Antibody Fv variants against a Parcubacteria thioredoxin-like protein

The starting design is an antibody Fv whose heavy and light chains sit together on the loops, helices and strand of one face of a thioredoxin-like fold domain-containing protein from the Parcubacteria group.

Starting design: VH: QITLKESGPTLVKPTQTLTLTCTVSGFSLTLFPVHWIRQPPGKALEWLGVIWINGKATYNAAFMSRLTITKDNSKNQVVLTMNNMDPVDTATYYCARPDSNIAGLAYWGQGTLVTVSS VL: DIQMTQSPSSLSASVGDRVTITCKASQDISDFLAWYQQKPGKAPKLLIYDADTRHTGVPDRFSGSGYGTDFTFTISSLQPEDIATYFCQQMIGKQLTFGQGTKLEIK

Target: MRPILLEEVSSPGCHNCRAFREWWDTVKQDYPNVTIKEIDLTTDEGQALVQKYMIFASPGIILNGELFSTGGFSKDRLIAKLKQLTTDNRQQTTKK

Co-folded model of the target and the binder:
């Protein structure tokens, strides 16, 4: 399975950020190839991501360096995207 | 109540520097970015840039040589400065802010018309 | 730089008509697209975000669809108060860009 980095850019007191983290805890065992990293948007690291991806609202969800959502998110769309990224074609001659 | 209001001169001569102030209320500039957008009469909206919560700005490349956006968090003010104004810069200038949970510019000021003429 | 092309540039329709406006992006923007309504002399009002999601308080006759490069905005039954110019905007590029607008008039 292709490794996936999920970066969550979040702010203190963010309702949707808490909802995302609580939901992710219920499903994360189904995605052992996903590494989650929580990033506070008020830090230098967080602001670098916000400016790079034009993240207006929290949480900003970034998957393998590609912006997935900013603000609210659809669980169904996120799961579909994770499945797509997990099943990326690896029929090249490269080792796995 | 969240408000943004643009203020500054309504008439500027060619070559002069425009300074506009966006005064915000009902939210903190330490928690939300503020955008500047303009609209020439009868034409499309043009994004000028954004000032982020840490005070750094991102600019439209077409304007970045003469555009500066700054802010003063304690005064609730975002300031746009545009050098070397030309008649083609005649437009209504808006400041705007996203919503916390929505990918879109949900809050706009009423706008201020700036005319650039001799 | 991601360019947004709207069509048509103007549209005349009768009350009760279904109105469709399209927006095409010069590259894949996923669902990072917003639609705005602007009445004469007023600031734009956000109607749709994430291509298909209505902003709070927006009547359900307004809808959006699309993914990738091709997007559609629909008014299911045109009302007199819907006279306005409508703009799309991409929300993912390093520089935010708007479509040129579609002016909607009532016959």

Numbering is sequential along each chain and follows no antibody scheme. Heavy His35, Trp52 and Pro98 and light Met91 and Leu96 gather around target Phe56, while heavy Trp47 lies against target Met54. CDR-H3 makes backbone hydrogen bonds with target Ser58 and Gly72. Light Phe32 rests on the target strand from Leu67 to Ser69, and light Asp31 and Asp52 form salt bridges with target Arg77. Every structure and effect on binding here is computed, not measured. Each mutant is compared with the parent sequence, meaning the best design up to that point.

1. Is heavy Ile53Trp a predicted improvement over the parent sequence? No, it is a large step backward. The isoleucine, in CDR-H2, fits against target Leu41, Thr42 and Gln47, whereas the mutant cannot be placed reliably on the target. The indole is probably too bulky for this spot.

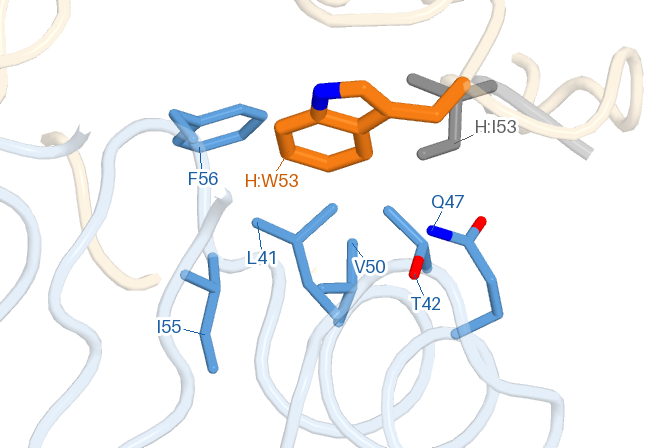
Heavy Ile53Trp, with the old side chain in gray, the new one in orange and target residues, including Leu41, Thr42 and Gln47, in blue. These views use one predicted model apiece and draw its polar contacts as dashes; some don't hold up in repeat predictions, and the text doesn't count them.

2. In the model, does heavy Val50Phe tighten or loosen the complex? It loosens it greatly. This CDR-H2 valine has no consistent contact with the target, yet phenylalanine leaves the docking uncertain. A large ring here may crowd neighbors that do reach the target.

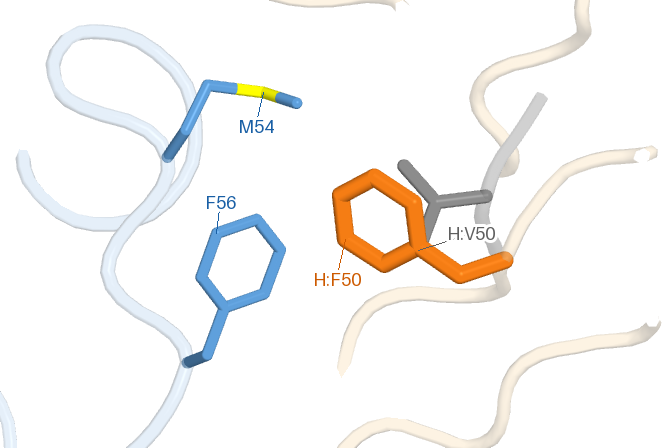
Heavy Val50Phe beside target Met54 and Phe56.

3. Is the heavy Gly104Leu mutant expected to bind more tightly or more loosely than the parent sequence? More loosely. Neither residue keeps in contact with the target, but elsewhere in CDR-H3, heavy Ser100 loses its backbone hydrogen bond with target Ser58 and the backbone of heavy Asn101 gains one to target Asn16. The loop may need the small size or flexibility of glycine to hold its shape.

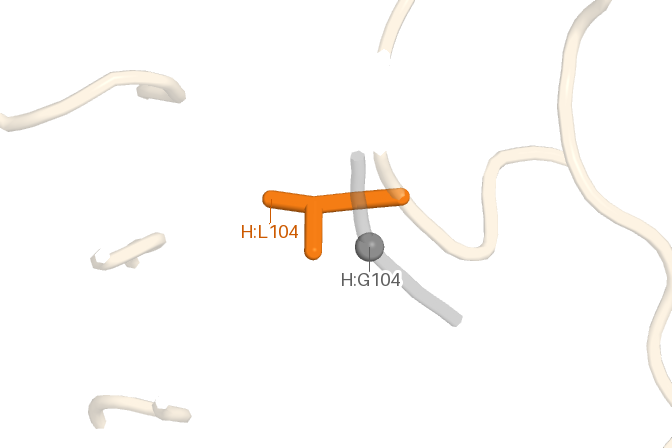
Heavy Gly104Leu, with no target residue near enough to draw.

4. Weaker or stronger: predicted binding with heavy Asn54Arg? Neither. The CDR-H2 asparagine touches target Gln47 and hydrogen-bonds to target Gln51. Arginine gives up that bond and, on the target, contacts Thr43 and Gln47, bonds to the backbone of Thr42 and forms a salt bridge with Asp44. Heavy Asn101 also loses its backbone bond with target Gly72, so gains and losses appear to cancel, and the asparagine stays.

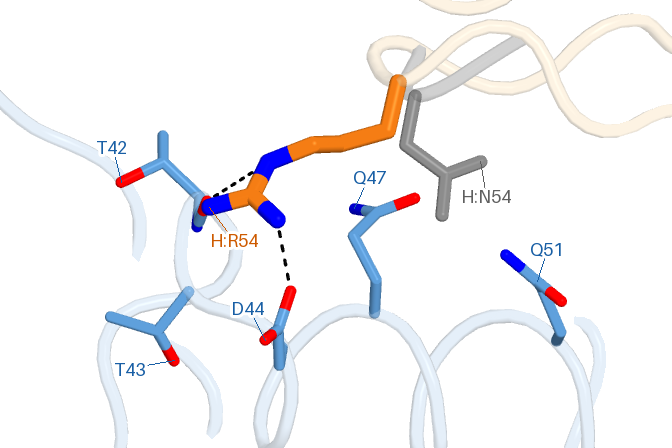
Heavy Asn54Arg with target Thr42, Thr43, Asp44, Gln47 and Gln51.

5. Does heavy Asp99Ile leave modelled binding unchanged? No, it goes down. The aspartate only grazes target Phe56 and Ala57, and isoleucine makes no lasting contact. The backbone bond between heavy Asn101 and target Gly72 disappears, which suggests that the aspartate helps arrange CDR-H3.

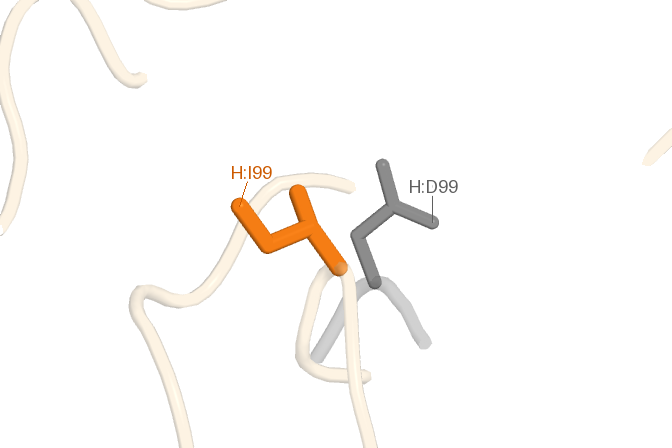
Heavy Asp99Ile, with the old binder laid onto the new pose and no target residue within drawing range.

6. Does heavy Asn101Ser improve on the parent sequence in predicted binding? No, it is on par, and is not kept. Serine preserves the backbone bond from CDR-H3 to target Gly72 but loses the asparagine's packing and hydrogen bond with target Asn16. Those side-chain contacts seem to contribute little.

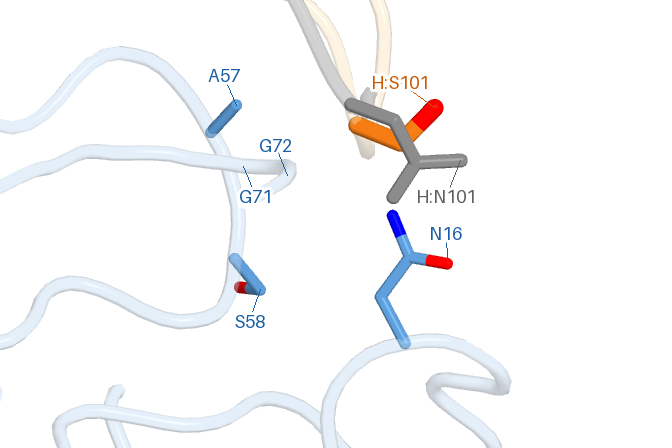
Heavy Asn101Ser near target Asn16, Ser58 and Gly72.

7. Does heavy Asn54Glu tighten or loosen the computed complex? It loosens it severely. Where asparagine meets target Gln47 and Gln51, the glutamate mutant has no dependable placement. Since arginine is tolerated here and reaches target Asp44, repulsion between like charges is a plausible cause.

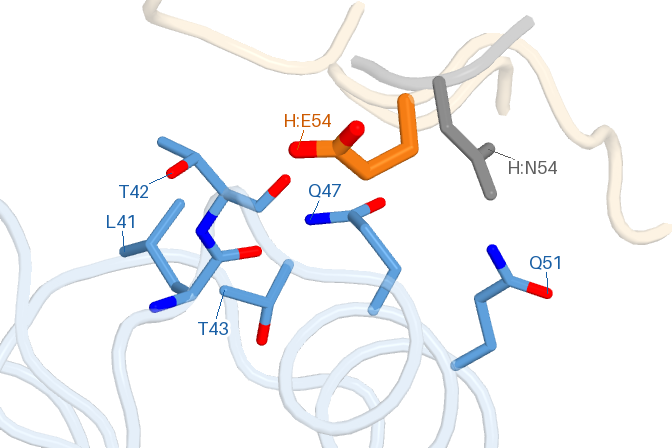
Heavy Asn54Glu laid onto the earlier design's pose, near target Thr42, Gln47 and Gln51.

8. Is the heavy Trp52Val mutant predicted to hold the target more tightly or more loosely? Far more loosely. This CDR-H2 tryptophan spans target Val50, Gln51, Met54 and Phe56, and with valine no convincing complex emerges. A short, branched side chain presumably cannot cover so broad a patch.

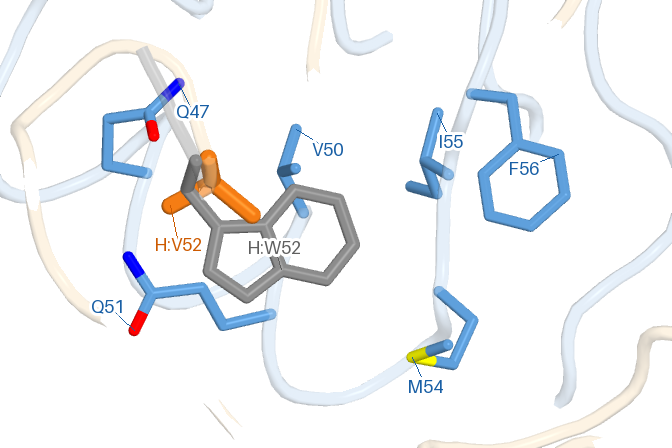
Heavy Trp52Val laid onto the earlier design's pose, facing target Val50, Gln51, Met54 and Phe56.

9. Weaker or stronger: expected binding with light Leu96Asp? Much weaker. The CDR-L3 leucine lies against target Met54 and Phe56, while the mutant's position on the target is unresolved. Burying a carboxylate against these nonpolar side chains is likely to be costly.

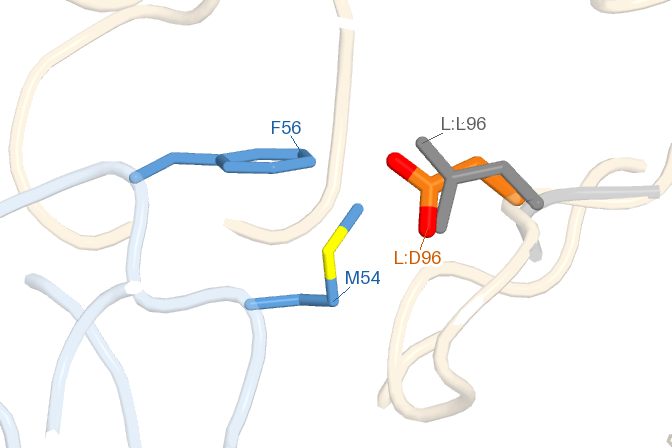
Light Leu96Asp laid onto the earlier design's pose, beside target Met54 and Phe56.

10. Does light Leu96Ala leave predicted binding unchanged? No, it falls. Alanine no longer holds the leucine's contacts with target Met54 and Phe56. The setback is milder than with aspartate, suggesting that lost packing carries one cost and an added charge another.

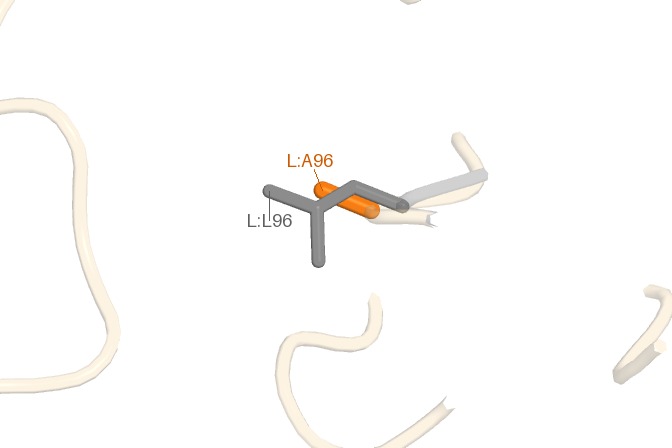
Light Leu96Ala, with the old binder laid onto the new pose and no target residue close enough to show.

11. Is heavy Trp52Gln a modelled improvement over the parent sequence? No, it is a step backward. In place of the tryptophan's broad packing, glutamine just brushes target Gln47, Val50 and Met54. The hydrogen bonds from heavy Asn54 to target Gln51 and from heavy Asn101 to target Gly72 also go. Like valine, glutamine seems a poor substitute for a flat aromatic face.

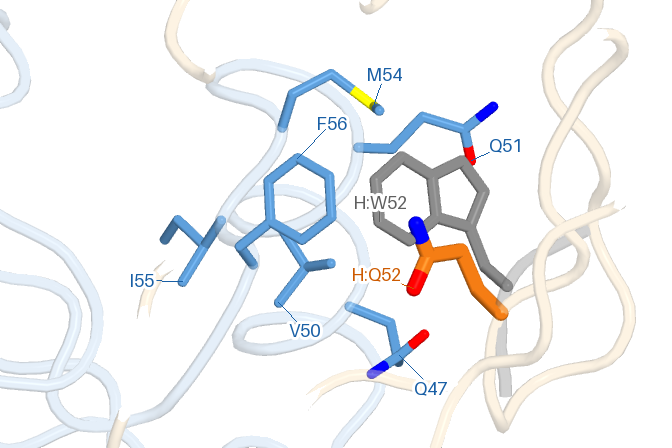
Heavy Trp52Gln with target Gln47, Val50, Met54 and Phe56.

12. In the model, does light Ile92Lys tighten or loosen the complex? It tightens it, and this mutant becomes the parent sequence. The CDR-L3 isoleucine has only a glancing contact with target Tyr53, and lysine an equally faint one with target Leu67. These contacts do not explain the gain.

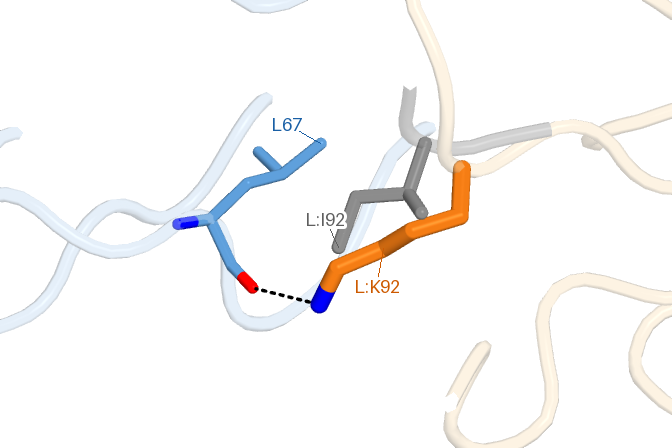
Light Ile92Lys near target Leu67.

13. Is the heavy Asp99Val mutant expected to bind more tightly or more loosely than the new parent sequence? More loosely. The aspartate's faint contact with target Phe56 and Ala57 vanishes, and heavy Asn101 loses the hydrogen bond it makes in this parent to the backbone of target Ser58. As with isoleucine, a branched nonpolar residue appears to unsettle CDR-H3.

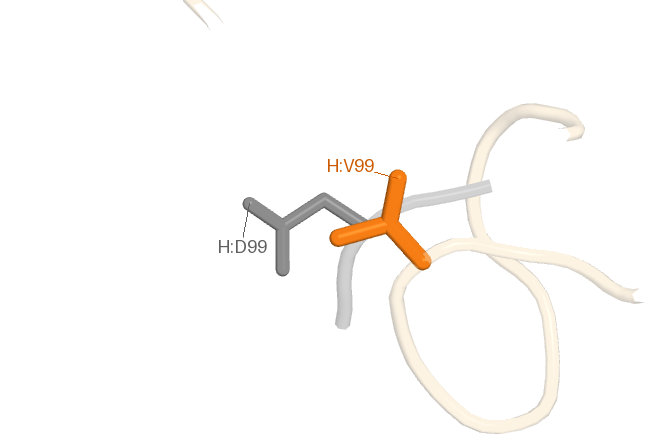
Heavy Asp99Val, with no target residue near enough to appear.

14. Weaker or stronger: computed binding with heavy Ser100Gln? Stronger, and the replacement is carried forward. Both residues make the backbone bond from CDR-H3 to target Ser58. Glutamine also hydrogen-bonds to target Ser11 and the backbone of target Pro12, and rests against target Cys14. Its length apparently brings an amide to a target loop that serine cannot reach.

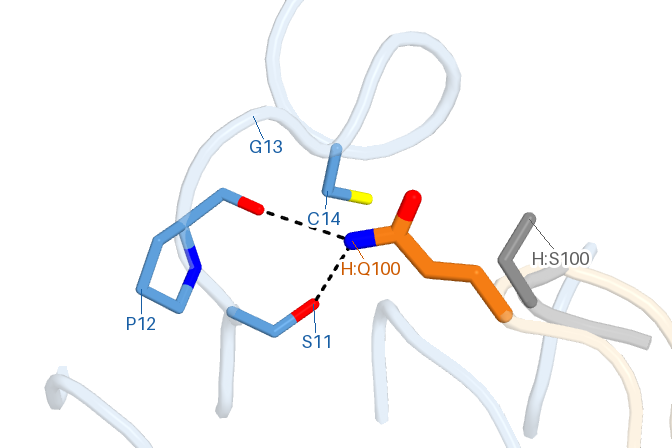
Heavy Ser100Gln with target Ser11, Pro12, Gly13 and Cys14.

15. Does heavy Pro98Val leave predicted binding unchanged? No, it goes up, and valine joins the parent sequence. Either residue at this CDR-H3 position touches target Phe56, but heavy Val50 and Trp52 gain packing on that ring relative to the parent. Meanwhile heavy Ala103 parts from target Thr70, heavy Leu105 from target Phe56, and light Lys94 from target Met54. The benefit may come from a better overall fit around the ring.

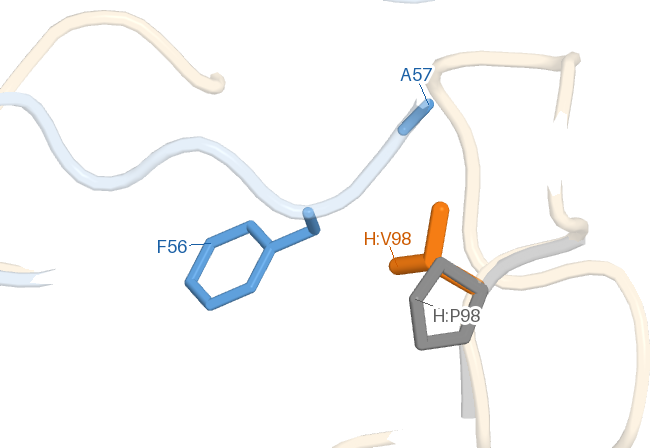
Heavy Pro98Val beside target Phe56 and Ala57.

16. Is heavy Trp52Phe a predicted improvement over the parent sequence? No, it is on par, so tryptophan stays. Phenylalanine still covers target Val50, Gln51 and Phe56, but not target Met54, which light Lys94 now touches. Heavy Pro33 gains contact with target Phe56 as light Met91 loses it. Set beside valine and glutamine, this suggests that an aromatic ring is what matters.

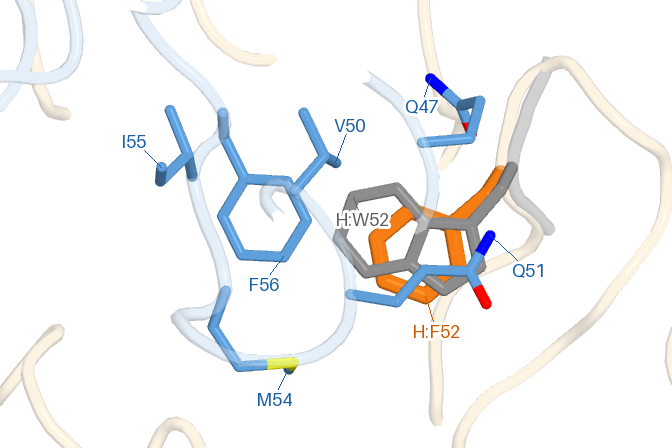
Heavy Trp52Phe facing target Val50, Gln51, Met54 and Phe56.

17. Does light Asp31Phe tighten or loosen the modelled complex? Neither; it holds about as well, and the aspartate is retained. This CDR-L1 position trades a salt bridge with target Arg77 for packing against target Ser69 and Arg77, while light Tyr67 loses touch with that arginine. The two arrangements seem to be of similar value.

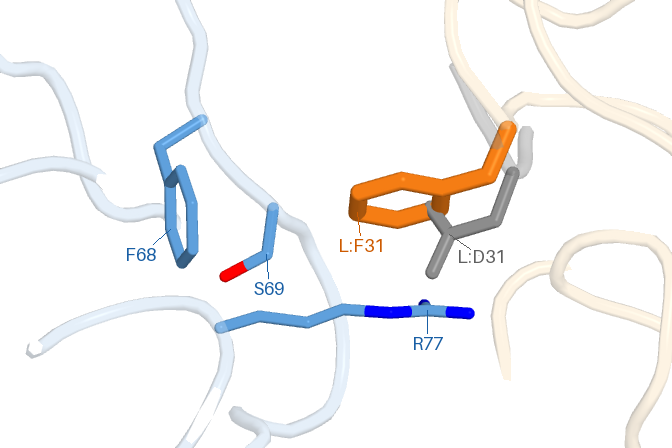
Light Asp31Phe with target Phe68, Ser69 and Arg77.

18. Is the heavy Val50Trp mutant predicted to bind more tightly or more loosely than the parent sequence? Far more loosely. In this parent the valine touches target Phe56. Tryptophan reaches target Val50, Met54 and Phe56, but heavy Trp52 loses those very contacts. The new ring appears to displace its neighbor, in keeping with the result for phenylalanine here.

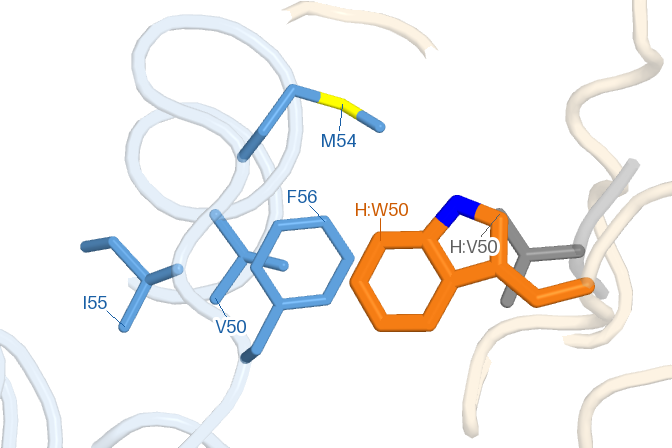
Heavy Val50Trp with target Val50, Met54, Ile55 and Phe56.

The best design overall combines light Ile92Lys, heavy Ser100Gln and heavy Pro98Val. It is predicted to bind far better than the starting design, and its interface is modelled with confidence.

Final design: VH: QITLKESGPTLVKPTQTLTLTCTVSGFSLTLFPVHWIRQPPGKALEWLGVIWINGKATYNAAFMSRLTITKDNSKNQVVLTMNNMDPVDTATYYCARVDQNIAGLAYWGQGTLVTVSS VL: DIQMTQSPSSLSASVGDRVTITCKASQDISDFLAWYQQKPGKAPKLLIYDADTRHTGVPDRFSGSGYGTDFTFTISSLQPEDIATYFCQQMKGKQLTFGQGTKLEIK

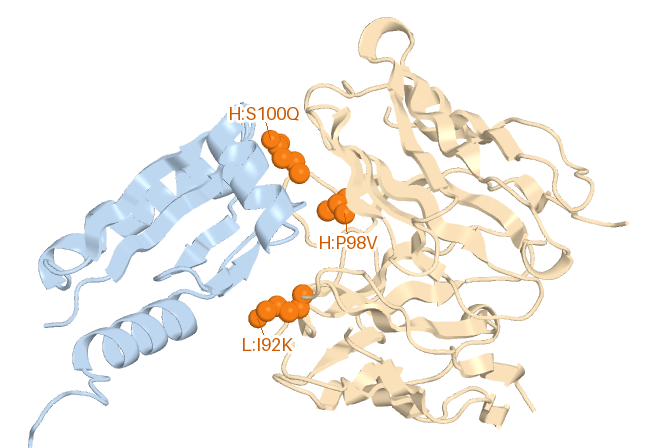
The whole final complex, with the target in pale blue, the binder in pale orange and the side chains that differ from the start as orange spheres.

The predictions favor a snug, largely nonpolar pocket around target Met54 and Phe56. It calls for an aromatic ring at heavy 52, a hydrophobic side chain with the reach of leucine at light 96, and compact valines at heavy 50 and 98. Beside the pocket, they favor glutamine at heavy 100, whose backbone pairs with target Ser58 while its side chain reaches target Ser11 and Pro12. They also prefer aspartate at heavy 99, glycine at heavy 104 and lysine at light 92, although these make little or no direct contact.

There is room for arginine at heavy 54, serine at heavy 101 or phenylalanine at light 31, with no predicted gain. The replacements to avoid are large rings at heavy 50 or 53, loss of the ring at heavy 52, negative charge at heavy 54 or light 96, a short side chain at light 96, and branched nonpolar residues at heavy 99 or 104.